# Fitting a nanobody to a type 11 methyltransferase

A phenylalanine in a β-strand, its backbone open to hydrogen bonding, marks the site on our target, a type 11 methyltransferase from Bacteroidota (the sequence may be one domain of it). The binder is a nanobody, with binding loops CDR1, CDR2 and CDR3. Every structure and binding outcome here is computed, not measured.

Target: MVRVFKTNITDTNLADEFIDSIHLNFSNYIANFDLEDCDNILRIESFNNEICRDSIINLLAEKGFYAEELPD

Starting nanobody: QVQLVESGGGLVQAGGSLRLSCAASRRLSRYYLTAWFRQAPGKEREFVAKIILRNDLTTYGDSVKGRFTISRDKGKNTVYLQMDSLKPEDTAVYYCAAFLLIYGDTSSRRIDYWGQGTQVTVSS

Predicted starting complex, target first:
Amino acid sequence: MVRVFKTNITDTNLADEFIDSIHLNFSNYIANFDLEDCDNILRIESFNNEICRDSIINLLAEKGFYAEELPD
Amino acid sequence: QVQLVESGGGLVQAGGSLRLSCAASRRLSRYYLTAWFRQAPGKEREFVAKIILRNDLTTYGDSVKGRFTISRDKGKNTVYLQMDSLKPEDTAVYYCAAFLLIYGDTSSRRIDYWGQGTQVTVSS
């Protein structure tokens, strides 16, 4: 399963911190950022688990950042 | 382009150990992670372990935590999976994969590489 989020993360160091946090909190998720995309895309993949959309949004919000799941 | 080749699979008795290797054809940058997955017949592919190449952060699937250890050798472009206390339930094809964590291009939201797999069989 894959979920894709628009974010306001523009800094590589912040992206590294969120990647580490996501992987520690959700050991089965593979998270990556595309910071060259104008939407600063966060992509979450899980190979045999559901992806909790709200947990990802809340994790960014706790640090004062924004995520919105993109339709597709 | 990167090629990943797994090795070290085989037949082992329950309670035994194996060490899998994943050799990359060239050095992967700090912006990748390397992961092990497995697939048993009739089951979905299951996450086993991953290591982030920037800081060596490791995480494990619940079914293998405490028994398996992922590590790497920077000099050899190789990632290892040490598998201890093996159970018949660990029988599967084990796949190595690498995922780009930061920076993609507009034609792809992810760049990933997969090996062809190595069979691990644990007899009771």
């Amino acid at each position: 399963m894959v979920r894709v989020f628009k974010t306001n993360i523009t800094d590589t160091n912040l992206a590294d911190e969120f990647i580490d946090s996501i992987h520690l909190n959700f050991s089965n998720y593979i998270a990556n950022f595309d910071l060259e995309d104008c939407d600063n895309i966060l992509r979450i993949e899980s190979f045999n688990n559901e992806i909790c959309r709200d947990s990802i949004i809340n994790l960014l919000a706790e640090k004062g950042f924004y995520a919105e799941e993109l339709p597709d | 382009q990167v090629q990943l080749v797994e090795s070290g699979g085989g037949l082992v008795q329950a309670g035994g150990s194996l060490r899998l290797s994943c050799a990359a054809s060239r050095r992967l940058s700090r912006y990748y992670l390397t992961a092990w997955f497995r697939q048993a017949p009739g089951k979905e592919r299951e996450f086993v372990a991953k290591i982030i190449l920037r800081n060596d952060l490791t995480t494990y699937g619940d079914s293998v935590k405490g028994r398996f250890t992922i590590s790497r050798d920077k000099g050899k472009n190789t990632v290892y999976l040490q598998m201890d206390s093996l159970k018949p339930e660990d029988t599967a094809v084990y796949y190595c994969a690498a995922f780009l964590l930061i920076y993609g291009d507009t034609s792809s939201r992810r760049i990933d590489y997969w090996g062809q797999g190595t069979q691990v069989t644990v007899s009771s």

Numbering is sequential along each chain, not by an antibody scheme. Each variant is built on and compared with the current lead, the best design so far.

## Y103F and G104L

What is the expected effect of Y103F with G104L?

Prediction: They enhance binding. In CDR3, Tyr103 pairs its backbone with target Phe33. Phe103 extends that pairing to target Leu35 and Glu36 and rests against Asp34. Leu104 adds a side chain that meets target Leu35, plausibly burying nonpolar surface. Both changes are carried forward.

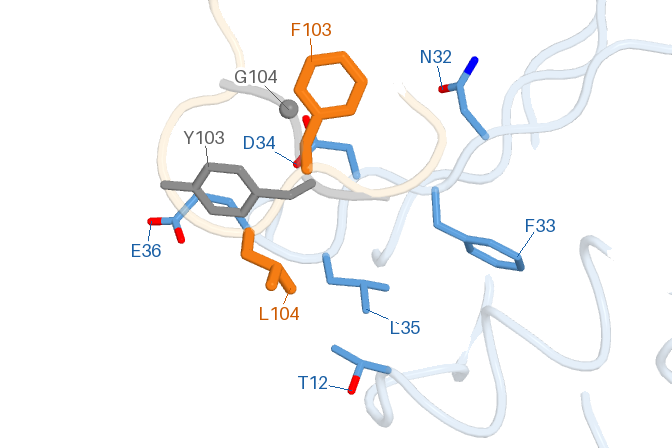
Y103F and G104L near target Phe33 to Glu36, with old side chains gray, new ones orange and target residues blue. These views use one predicted model apiece and draw its polar contacts as dashes; the text follows the consensus of the predictions, so the two can differ.

## I52L, L57R and F99T

Do I52L, L57R and F99T make a better, worse or equivalent binder?

Prediction: A far worse binder. In the lead, Ile52 contacts target His23, Leu57 contacts target Asp20 and Leu24, and Phe99 covers target Ile30 and Phe47. The variant has no reliable modelled position, so disrupted packing is only a likely cause.

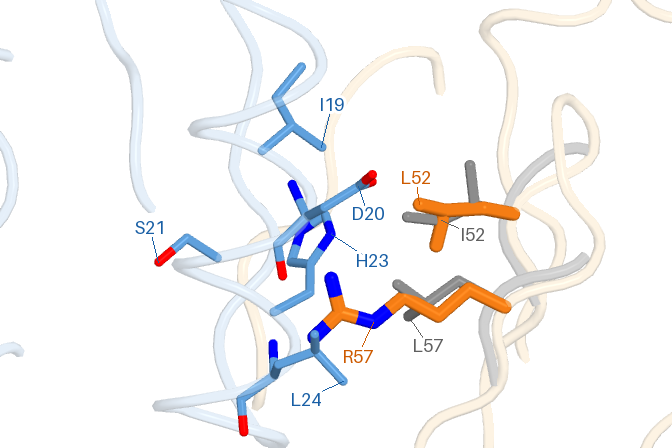
L57R and I52L on the earlier pose, near target Asp20, His23 and Leu24.

## F99K and L101G

Should you prioritize F99K with L101G?

Prediction: No, binding falls sharply. No dependable complex emerges. Lysine brings charge to the nonpolar target pair Ile30 and Phe47, while glycine removes the side chain lying against target Ile19. Either could be costly.

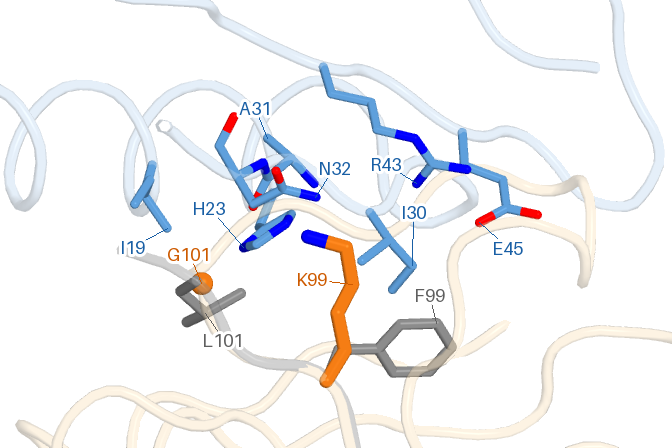
L101G and F99K on the earlier pose, near target Ile19 and Ile30.

## L33S, L101F and D105E

What do L33S, L101F and D105E do to binding?

Prediction: They impair it severely. Binder Leu33 and Asp105 only graze the target in the lead, whereas Leu101 touches target Ile19 and pairs backbones with target Phe33. A bulky ring might crowd that pairing, but the variant's placement is too uncertain to tell.

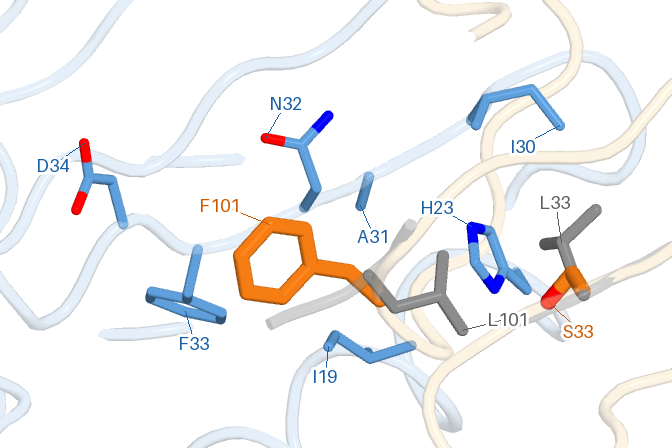
L101F and L33S on the earlier pose, near target Ile19, Ile30 and Phe33.

## I52N and F99K

Do I52N and F99K reduce affinity?

Prediction: Yes, greatly. Polar side chains replace the nonpolar ones facing target His23, Ile30 and Phe47, and no convincing binding mode remains. Burying an amide or a charge without a partner is probably unfavorable.

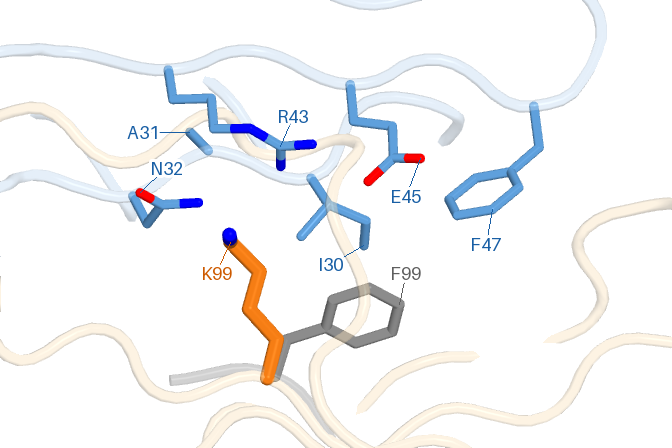
F99K on the earlier pose, near target Ile30 and Phe47.

## L57P, L100M and S107F

How should L57P, L100M and S107F affect binding?

Prediction: They diminish it greatly. Binder Pro57 loses leucine's contact with target Leu24, and nearby binder Asn55 loses its hydrogen bond to target Asp20. Binder positions 100 and 107 make little or no contact before or after, so proline disturbing CDR2 is a reasonable guess.

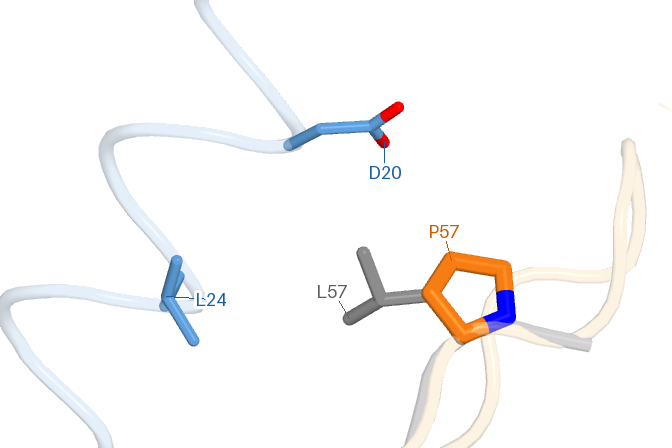
L57P beside target Asp20 and Leu24.

## R54N and I102K

Is the binder better, worse or equivalent with R54N and I102K?

Prediction: Far worse. The variant cannot be placed with confidence. Asparagine cannot reproduce the salt bridges from binder Arg54 to target Asp16 and Asp20. Lysine also seems ill suited to target Ile19 and Leu35, the nonpolar neighbors of binder Ile102.

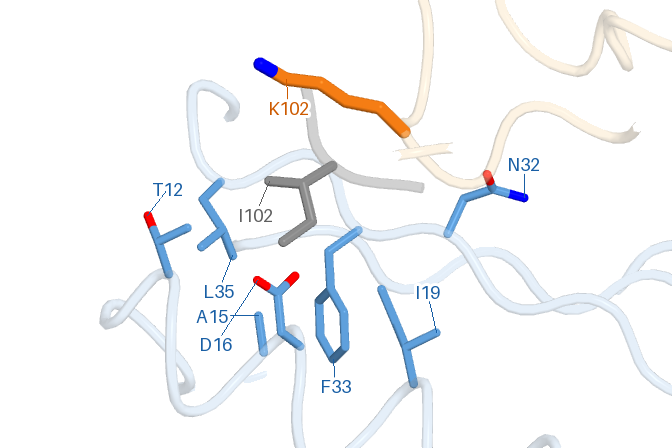
I102K near target Ala15, Ile19 and Leu35.

## I52T, R54K and L101A

Do I52T, R54K and L101A deserve priority?

Prediction: No, binding drops steeply. The bound arrangement is uncertain. Smaller side chains presumably cover less of target His23 and Ile19, and lysine keeps arginine's charge but may be less able to span target Asp16 and Asp20.

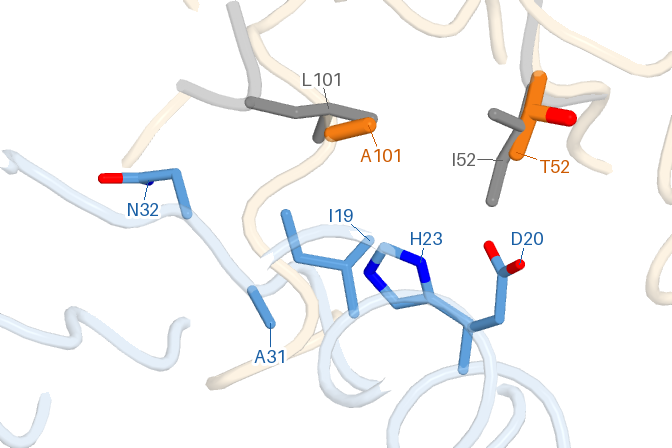
L101A and I52T on the earlier pose, near target Ile19 and His23.

## L100N, L101T and I111Y

What happens to binding with L100N, L101T and I111Y?

Prediction: It is enhanced. Binder Ile111 simply leans on target Arg43. Tyr111 also reaches target Asn32 and hydrogen-bonds to Arg43 and Glu45, suggesting that a hydroxyl-bearing ring suits this polar patch.

Binder Asn100 gains a hydrogen bond from its backbone to target Asn32. Thr101 keeps leucine's contacts with target Ile19 and Phe33, though binder Ile102 leaves Ile19. All three changes are carried forward and share the credit.

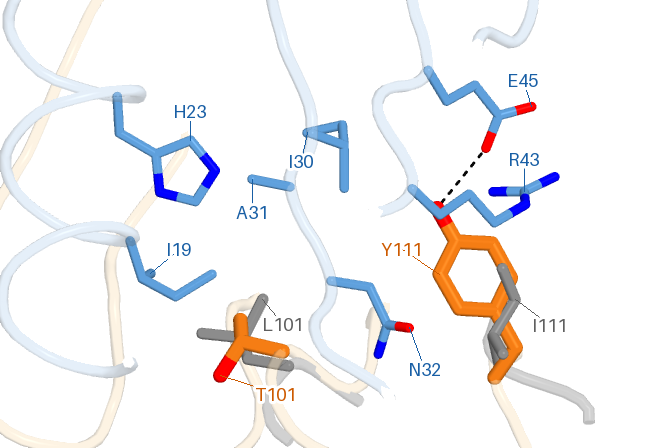
L101T and I111Y near target Ile19, Asn32, Arg43 and Glu45.

## L33N and L57R

Does L33N with L57R lower affinity?

Prediction: Yes, by a wide margin. In the lead, these leucines lie against target Ile30 and against target Asp20 and Leu24, respectively. Arginine could in principle pair with that aspartate, but no trustworthy complex appears, perhaps because nonpolar contact is lost.

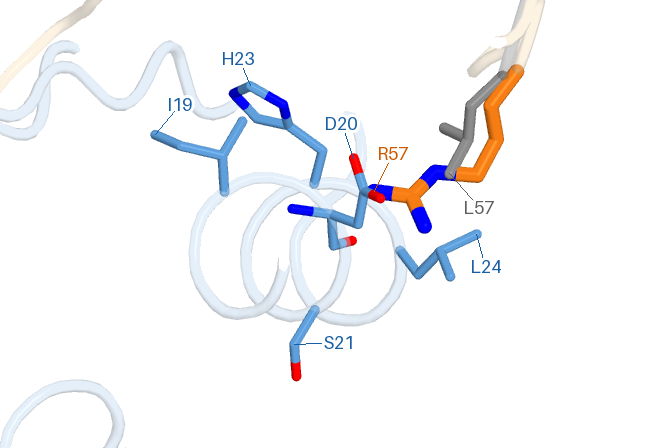
L57R on the earlier pose, near target Asp20 and Leu24.

## Y31H, R54F and F103Y

What effect should you expect from Y31H, R54F and F103Y?

Prediction: Much weaker binding. Binder Phe54 makes no lasting contact, forfeiting the salt bridges to target Asp16 and Asp20, a likely contributor. His31 only brushes target Thr12, and Tyr103 keeps its backbone pairing but leaves target Asn32. Binder Asn100 and Tyr111 also lose their hydrogen bonds to the target.

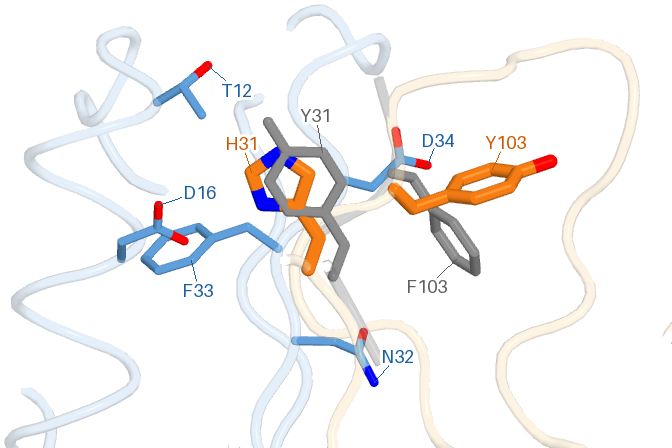
F103Y and Y31H near target Thr12, Asn32 and Asp34.

## F103R and L104G

How does F103R with L104G rate: better, worse or equivalent?

Prediction: A far worse binder. Arg103 gains a salt bridge to target Asp34 but loses the backbone bond to target Leu35, and Gly104 gives up the packing on that leucine. Binder Tyr111 loses its hydrogen bonds too. The new charge pair apparently cannot repay these losses.

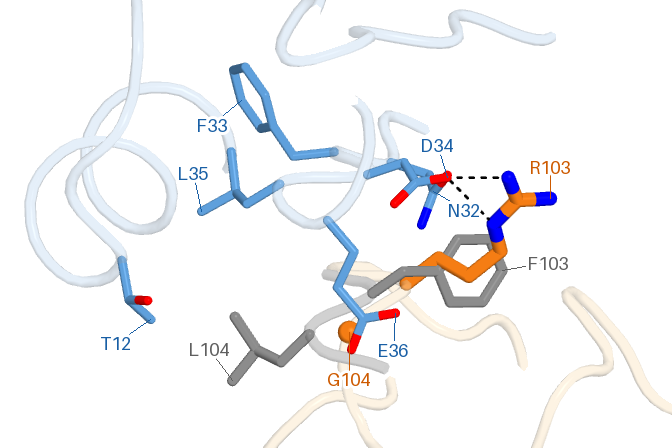
F103R and L104G near target Asp34 and Leu35.

## F99Y and Y111W

Should F99Y with Y111W be a priority to make?

Prediction: No, binding falls, though less steeply than in the earlier losses. Binder Tyr99 keeps target Ile30 but loses target Phe47. Trp111 spreads over target Asn32, Phe33, Asp34 and Arg43 without tyrosine's hydrogen bonds, and binder Asp112 comes near the like-charged target Glu45. Broader contact seems no substitute for matched chemistry.

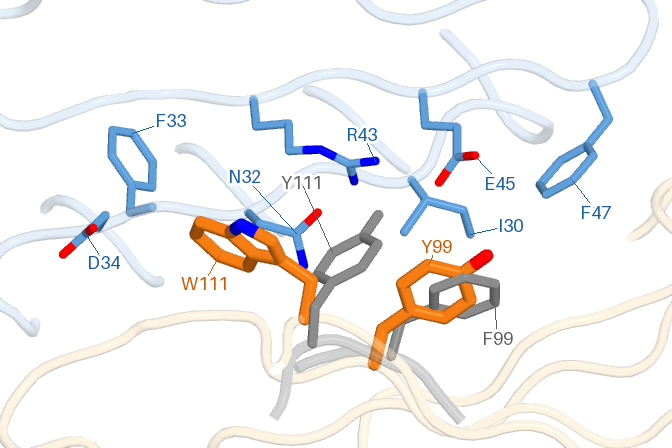
Y111W and F99Y near target Ile30, Arg43, Glu45 and Phe47.

## K50V and Y111Q

What do K50V and Y111Q do to binding?

Prediction: They impair it greatly. Binder Lys50 runs along target His23 and hydrogen-bonds to the backbone of target Ser27 and Tyr29. Valine, short and nonpolar, only skims the histidine. Gln111 has no stable contact with the target, so two polar anchors appear to go together.

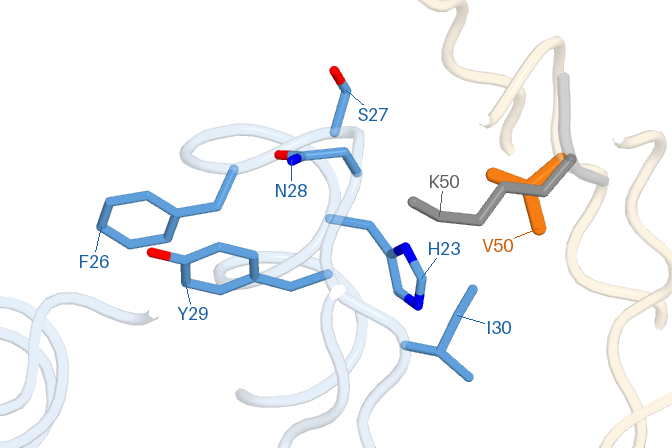
K50V near target His23, Ser27 and Tyr29.

## T59A, I102F and Y111E

Do T59A, I102F and Y111E reduce affinity?

Prediction: Yes, sharply. Binder Ala59 loses threonine's hydrogen bond to target Ser27, and Glu111 disengages, perhaps repelled by target Glu45. Phe102 finds target Thr12, Phe33 and Leu35, but its bulk may displace binder Phe103 and Leu104, which both lose their hold on Leu35.

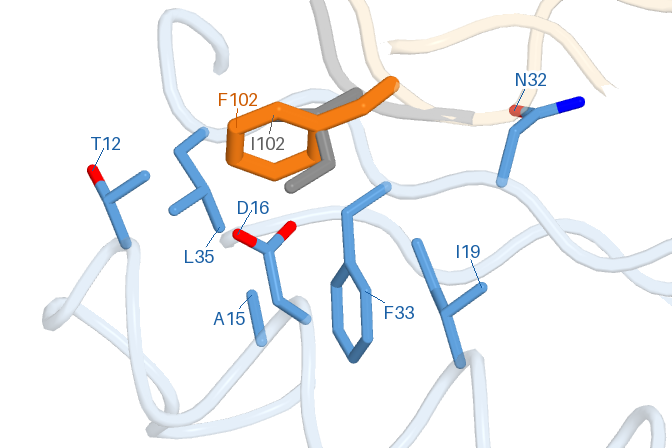
I102F near target Thr12, Phe33 and Leu35.

## Y31A and T59I

What is the expected effect of Y31A with T59I?

Prediction: They enhance binding. Binder Ile59 loses the hydrogen bond to target Ser27 but still rests on it and now reaches target His23, which may more than compensate. Ala31 drops tyrosine's contact with target Thr12, suggesting that contact is dispensable. Both changes are carried forward.

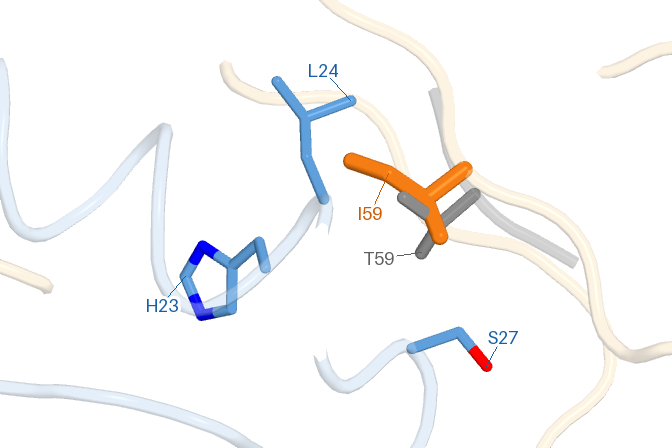
T59I near target His23, Leu24 and Ser27.

## L104G and Y111A

Do L104G and Y111A give a better, worse or equivalent binder?

Prediction: A much worse binder. In the lead, Leu104 meets target Thr12 and Leu35, and Tyr111 engages target Asn32, Arg43 and Glu45. Trimming both probably strips CDR3 of support, and no well-defined complex remains.

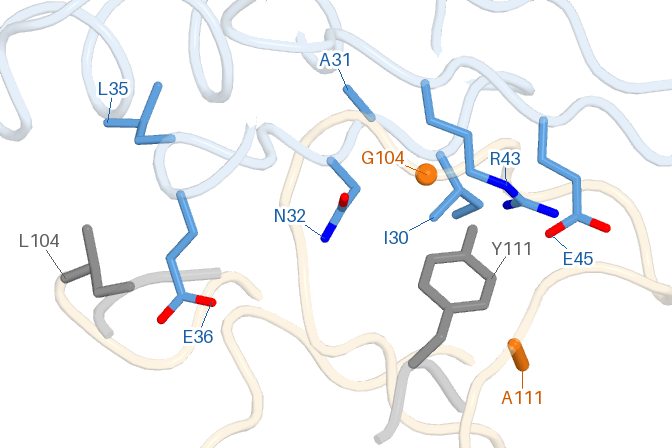
Y111A and L104G on the earlier pose, near target Leu35, Arg43 and Glu45.

## L57A and T101I

Should you prioritize L57A with T101I?

Prediction: No, binding falls a long way. Binder Ala57 no longer reaches target Asp20 or Leu24, while Ile101 keeps threonine's contacts. That points toward position 57, though binder Ile102 also leaves target Leu35 and binder Asp112 nears target Glu45.

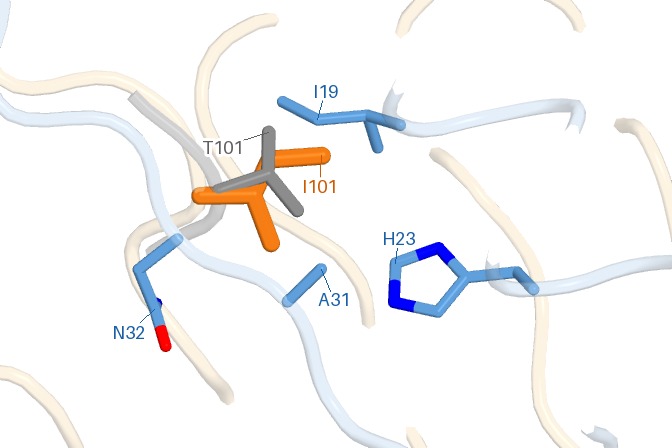
T101I near target Ile19 and His23.

## What this target wants from a binder

The best design carries Y31A, T59I, L100N, L101T, Y103F, G104L and I111Y. It has a confidently modelled interface and is predicted to bind far better than the start.

Final nanobody: QVQLVESGGGLVQAGGSLRLSCAASRRLSRAYLTAWFRQAPGKEREFVAKIILRNDLTIYGDSVKGRFTISRDKGKNTVYLQMDSLKPEDTAVYYCAAFNTIFLDTSSRRYDYWGQGTQVTVSS

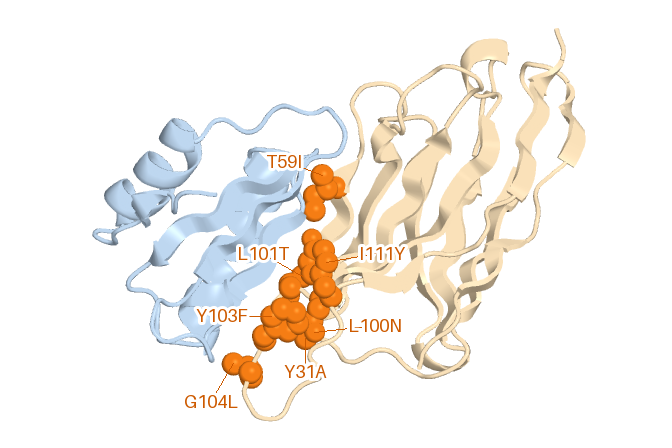
The final complex, target pale blue and binder pale orange, with side chains that differ from the start as orange spheres.

The predictions favor a CDR3 whose backbone, at positions 101 and 103, pairs with target Phe33 and Leu35. Threonine or leucine serves at 101, followed by nonpolar Ile102, Phe103 and Leu104. They also favor Phe99 over target Ile30 and Phe47, and Tyr111 hydrogen-bonded to target Arg43 and Glu45.

In CDR2, they favor Lys50 reaching the target backbone, Arg54 and Asn55 at the acidic patch of target Asp16 and Asp20, and aliphatic Ile52, Leu57 and Ile59 around target His23 and Leu24.

They disfavor shrinking these anchors, adding charge at the nonpolar binder positions 57, 99, 102 and 103, and replacing Lys50, Arg54 or Tyr111. Because every variant combines changes, each single-position preference remains an inference.